Q: What chemical problem does this site pose?

A: The target, a TerB family tellurite resistance protein from Cytophagales, offers a mostly helical surface where arginines and lysines lie among acidic and nonpolar side chains. A binder has to cover the nonpolar parts while accommodating both kinds of charge. All structures and binding changes here are computed by a model, not measured.

Q: The target sequence is: MIEAFKSLNPDEVKIMMEAPVWVTILIASADHKIDKEELDEALSMIHLREKTGRFVLREYYHEVDQTFKKDLEAAVASLPDDEQKAGEMVLSHLKKINDVLPKLDRKFAIQFYDAMQDFSMKVAKANGGFLGWFRINYDEKQVVDLPMINDPEKI

The starting minibinder, our first template, is: SPKLSPSDRRQLKFLANSALDKIAEMKLEEGLSPEQARKLAASARAAIKDFAKNLPGSDSDPVIDDIFDDRMEALLELQ

Modelled complex:
Amino acid sequence: MIEAFKSLNPDEVKIMMEAPVWVTILIASADHKIDKEELDEALSMIHLREKTGRFVLREYYHEVDQTFKKDLEAAVASLPDDEQKAGEMVLSHLKKINDVLPKLDRKFAIQFYDAMQDFSMKVAKANGGFLGWFRINYDEKQVVDLPMINDPEKI
Amino acid sequence: SPKLSPSDRRQLKFLANSALDKIAEMKLEEGLSPEQARKLAASARAAIKDFAKNLPGSDSDPVIDDIFDDRMEALLELQ
Repeated sequence: MIEAFKSLNPDEVKIMMEAPVWVTILIASADHKIDKEELDEALSMIHLREKTGRFVLREYYHEVDQTFKKDLEAAVASLPDDEQKAGEMVLSHLKKINDVLPKLDRKFAIQFYDAMQDFSMKVAKANGGFLGWFRINYDEKQVVDLPMINDPEKI
Repeated sequence: SPKLSPSDRRQLKFLANSALDKIAEMKLEEGLSPEQARKLAASARAAIKDFAKNLPGSDSDPVIDDIFDDRMEALLELQ
């Protein structure tokens, strides 16, 4: 059980637990599939951060490490074939985090958002670049900065 | 007095976290002692602070020290 989520219902916990899954797909969906390097980078980072990450986030990373690969495989299998609909589904899942952030401890929420941005950038660098559907639709913003999630420092 | 921009702050966070992750990987793969890891972390922290001097407002922002201080104990204990 994650202490930071003690005030959340099961659906809200699921949203938070799946956040790195949908971030991974967001970055990788520009290639139409998750490649091995992106998956390996995501898995490696979660495992490493469980041990040596920010103190507030280690319990979270420990629990994510237990479910991430299975949840990623299920999420990828659930994507529509249509690239635009797949992108909309990914954004929809990430935007649900905005309903949960106000219910979290402020320090946790700030460091969680920072960690998701850092995770996003690490996965993007593993692929050697960032391009595709989201660049066309998010022309003026860097998708890796996770602009669809509200910055907890600004709320 | 100037304030560290959100973009510059994100860059410093990324550099600090990347350095600590790299040292952790080296510790696991090459068997660094706690003393070796501490020296590499101190060198990385100093290098990132030196880079940050080029960024307006960085002197008063504790973000680099906050990250290194928060993550150091676990890094040194990593096996």

If the template acquires S18→Q, A24→V, D66→Q and I67→E, which way does binding move?

A: Sharply downward, the model predicts, with no reliable placement of the binder. The original residues only graze the target: S18 at its K122, A24 at its L48 and T52, and D66 and I67 at its R54. Such light contacts don't explain the loss, and no single substitution can be blamed.

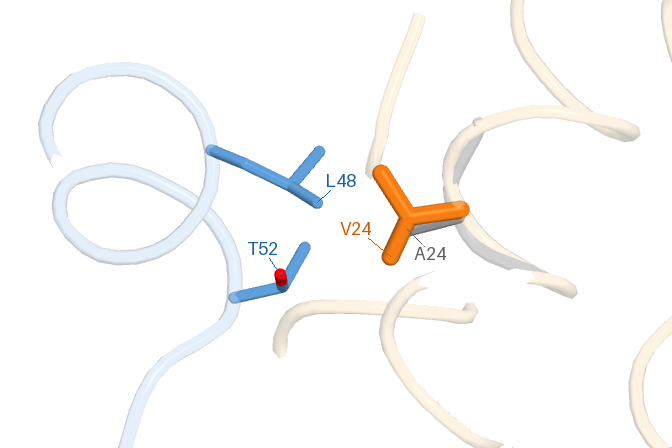
A24→V beside target L48 and T52, with the old side chain gray, the new one orange and target residues blue. These views use one predicted model apiece and draw its polar contacts as dashes; the text counts only contacts that most of the models share.

Q: Is a variant with S18→D, D21→F, D70→H and R71→D a tighter or looser binder?

A: Far looser by prediction, with no settled pose. In the template, D21 on helix 1 forms salt bridges with target R49 and K122, while D70 on helix 3 pairs with target R54. Removing those acids plausibly hurts, though the other substitutions may contribute.

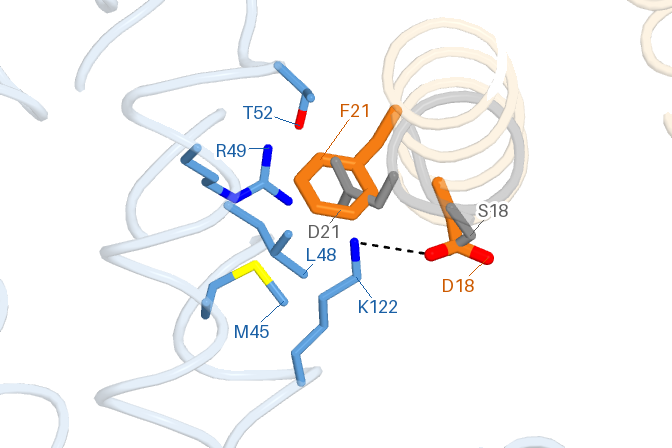
D21→F and S18→D near target L48, R49 and K122.

Q: Up, down or flat for R10→H, D21→K, A24→Q and D70→Q?

A: Steeply down in the model, which cannot dock it convincingly. Binder R10 gives up the charge that pairs with target D145, D70 is neutralized, and lysine at 21 would face the target's positive R49 and K122. Any of these could matter.

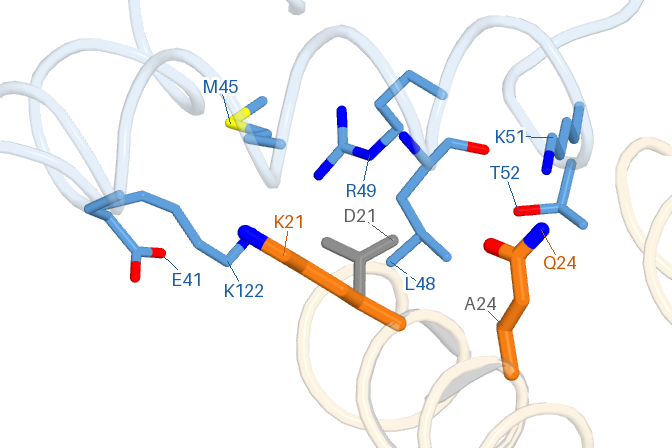
D21→K and A24→Q near target L48, R49, T52 and K122.

Q: How does R71→K alone compare with the template?

A: It is predicted to underperform badly, leaving the pose uncertain. On helix 3, R71 hydrogen-bonds to target T52, including its backbone, and rests against target G53 and R54. Lysine keeps the charge, so the likely requirement is arginine's flat guanidinium group, with its reach and multiple hydrogen-bond donors.

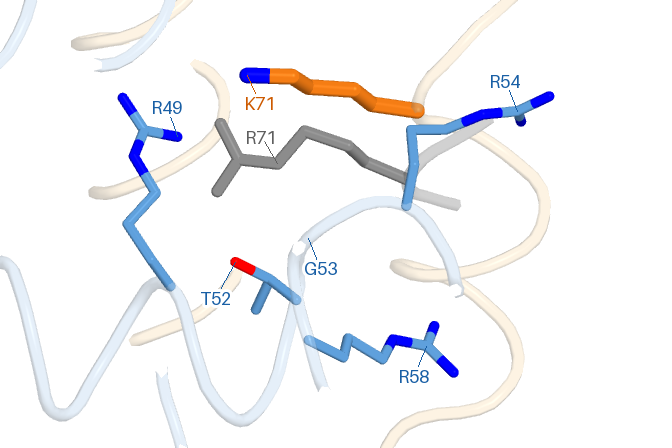
R71→K beside target T52, G53 and R54.

Q: Suppose the template takes only D21→S. Where does binding go?

A: Far downward, most likely, and the model finds no dependable arrangement. Binder D21 lies against target L48 and R49 and attracts both R49 and K122. Serine is shorter and neutral, so this isolated substitution suggests that the carboxylate anchors the interface.

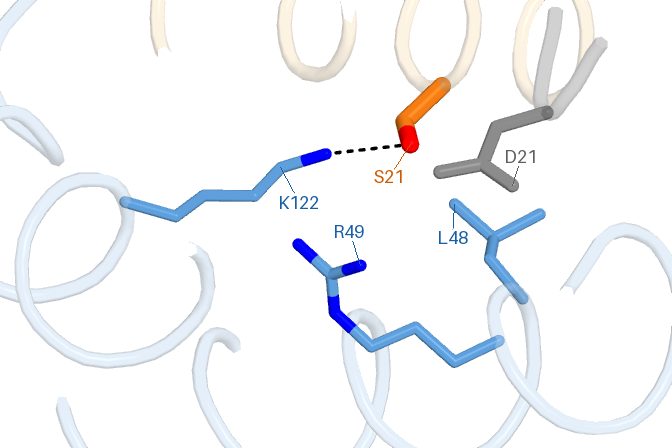
D21→S beside target L48, R49 and K122.

Q: Tighter or looser with S58→D?

A: Tighter, as computed, and this variant becomes the template. Binder position 58 sits in a loop and makes no lasting contact with the target as either residue, so contacts don't explain the gain. An effect on loop shape or overall charge is conceivable.

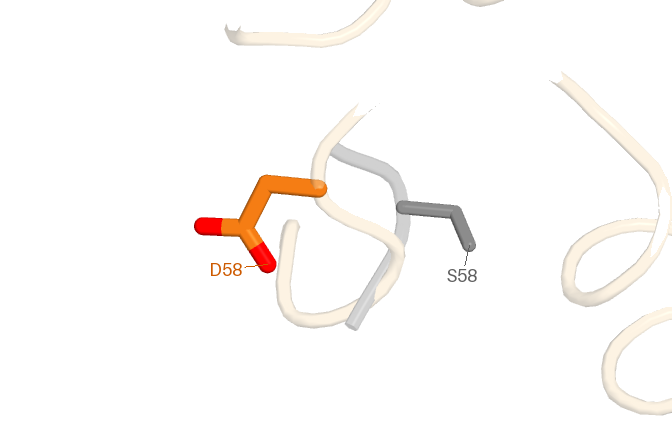
S58→D, with no target residue close enough to draw.

Q: Does A74→Q send binding up, down or nowhere?

A: Down, the model says, so the template stays. On helix 3, A74 brushes target K51, T52 and R58. Glutamine leans on that R58, but elsewhere binder D21 stops packing against target R49. The longer side chain may nudge the binder out of position.

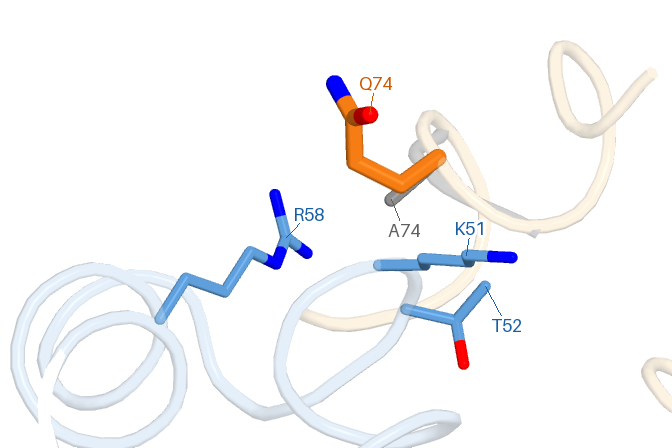
A74→Q beside target K51, T52 and R58.

Q: How do F14→Y, D21→V, R71→Y and L75→V fare together?

A: They are expected to fall far short of the template, with no trustworthy pose. The variant discards binder D21's salt bridges and R71's guanidinium, and both positions are sensitive on their own. That prevents any separate verdict on tyrosine at 14 or valine at 75.

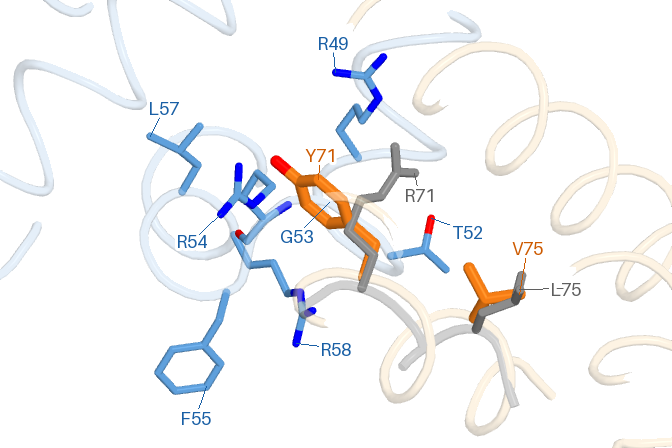
R71→Y and L75→V near target T52, G53 and R54.

Q: What if the template acquires F14→M, E25→Q, L28→Y and I67→A?

A: Predicted binding drops steeply, and the docking becomes uncertain. On helix 1, F14 nestles against target M121, K122 and K125, whose long side chains offer nonpolar surface that flexible methionine may cover less well than a ring. But binder E25 and, lightly, L28 also meet target L48, so the cause stays open.

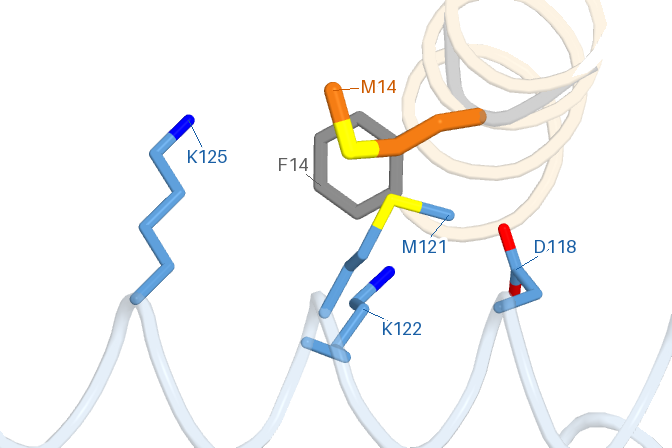
F14→M beside target M121, K122 and K125.

Q: Is the F14→H, D21→Y, A24→N and L28→W variant tighter or looser?

A: Much looser in the prediction, without a well-defined complex. Histidine puts a more polar ring at binder F14's patch, and positions 24 and 28 grow near target L48. Losing the binder's D21 charge might be enough regardless.

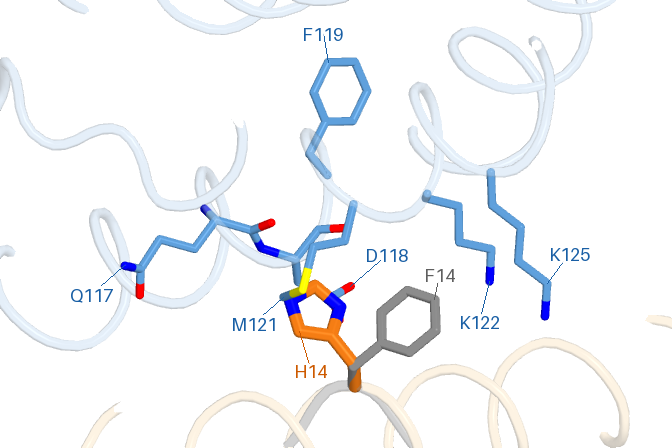
F14→H near target M121, K122 and K125.

Q: Up, down or flat for L78→H?

A: Well down, by the model's estimate. Near the binder's C-terminus, L78 lies against target K51 and T52, whereas histidine keeps no consistent contact. Binder A24 and L75 now press on that T52, but D70 loses a backbone hydrogen bond with target R58. Leucine's nonpolar surface seems to hold this edge in place.

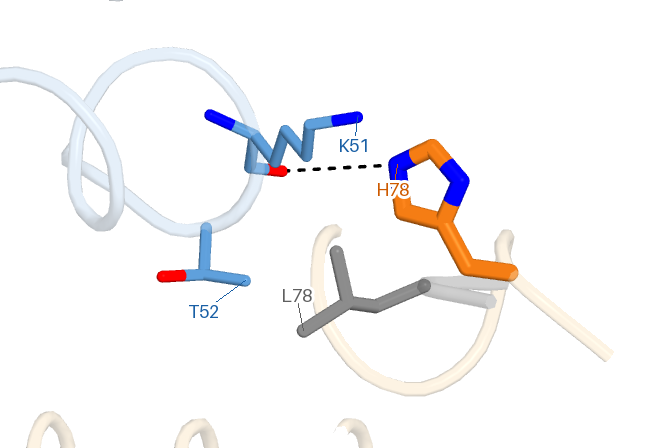
L78→H beside target K51 and T52.

Q: Weigh D21→N, L28→P, R71→E and L78→K against the template.

A: The variant probably does far worse, and the model cannot place it with confidence. It neutralizes binder D21, replaces R71's hydrogen-bond donors with an acid, and charges position 78 next to target K51. Proline could also disturb helix 1. These effects cannot be separated.

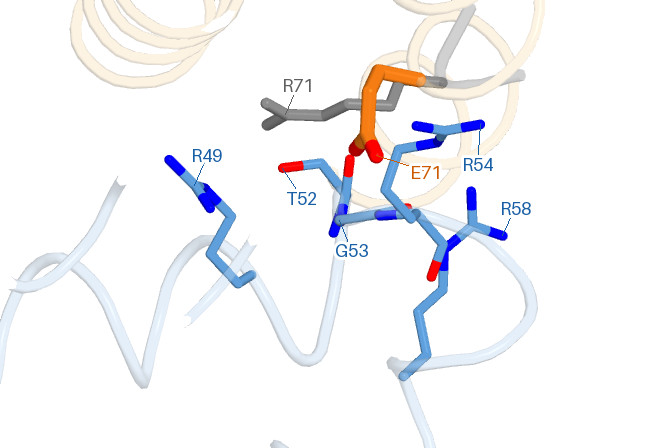
R71→E near target R49, T52, G53 and R54.

Q: If the template gains N17→Y, which direction does binding take?

A: Strongly downward in the calculation, with the pose left unresolved. On helix 1, N17 fits against target R49 and D118. A bulky aromatic ring probably cannot fit that polar space without pushing the partners apart.

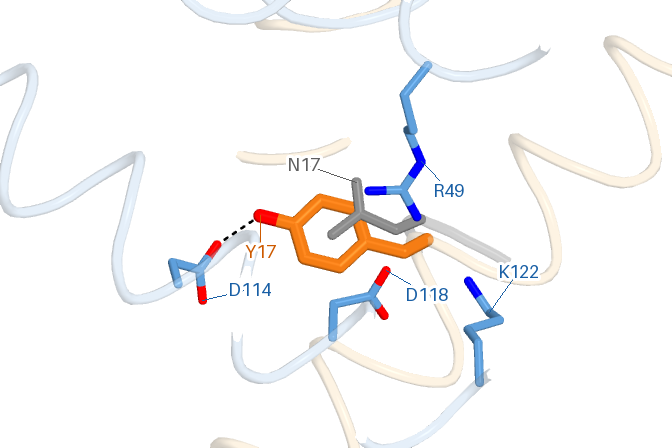
N17→Y beside target R49 and D118.

Q: Tighter or looser with N17→D, A44→S, L55→Y and M72→E?

A: Tighter, the model predicts, and all four carry into the template. Binder D17 keeps asparagine's size and still rests on target R49, though it brings a like charge near target D118. Binder S18 gains a hydrogen bond to target K122, while binder R9 loses its salt bridge with target E153. Binder positions 44, 55 and 72 have no stable target contact before or after. Aspartate may suit the nearby arginine, but no substitution can claim the gain alone.

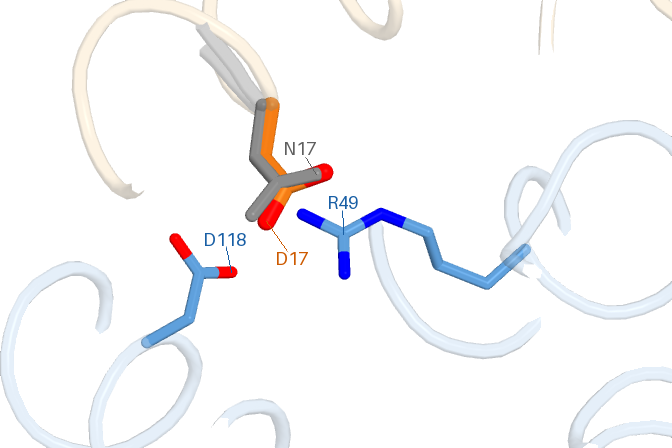
N17→D beside target R49 and D118.

Q: Is binding up, down or flat with R10→Q, D21→N, L75→R and L78→Y?

A: Far down, as modelled, with no credible docking. The neutral amides cannot reproduce the salt bridges from binder R10 to target D145 or from binder D21 to target R49 and K122. The leucines near target T52 change too, so the blame may be shared.

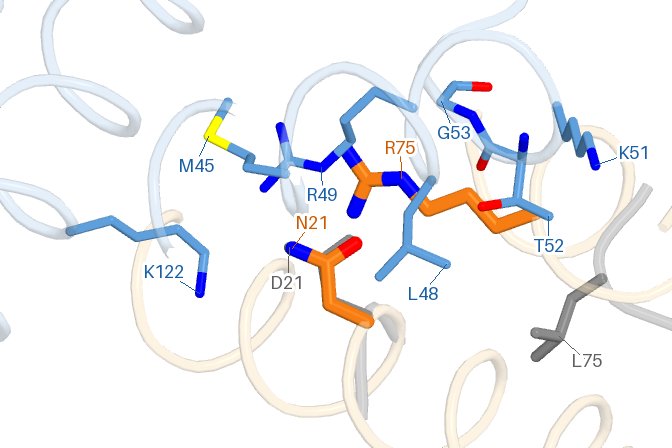
D21→N and L75→R near target R49, T52 and K122.

Q: How do D21→E, I67→V, D70→R and A74→K compare with the template?

A: They are predicted to do much worse, and no firm pose emerges. Arginine at 70 would confront target R54, formerly its salt-bridge partner, and lysine at 74 would sit near target K51 and R58. Repulsion is plausible, so the result doesn't show whether glutamate alone could serve at 21.

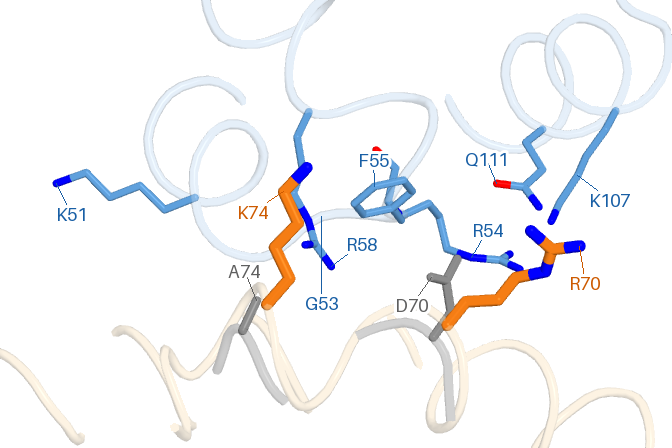
D70→R and A74→K near target K51, R54 and R58.

Q: Which design comes out best overall?

A: The one carrying S58→D plus N17→D, A44→S, L55→Y and M72→E. It has a confidently modelled interface and is predicted to bind far better than the start.

Its sequence is: SPKLSPSDRRQLKFLADSALDKIAEMKLEEGLSPEQARKLAASSRAAIKDFAKNYPGDDSDPVIDDIFDDREEALLELQ

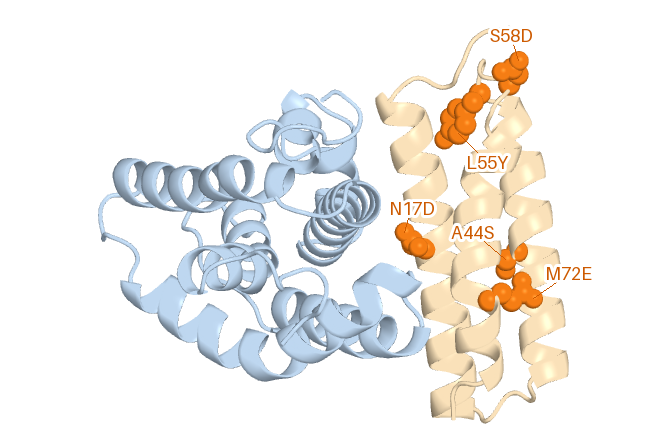
The final complex, with the target pale blue, the binder pale orange and side chains that differ from the start as orange spheres.

Q: What does this target want from a binder?

A: The predictions favor aspartate at binder position 21 to pair with target R49 and K122, arginine at 71 to hydrogen-bond with target T52, and leucine at 78 against target K51 and T52. They also favor a compact polar residue at 17 and a small one at 74. Each of these positions has a single substitution behind it.

The modelled interface also uses binder F14 on the target's M121 patch, S18 bonded to target K122, acidic D66 and D70 facing target R54, and basic R10 and K13 facing target D145 and D114. None of these is tested alone.

The predictions argue against removing the charge at 21, treating lysine as interchangeable with arginine at 71, adding bulk at 17 or 74, and making 78 more polar.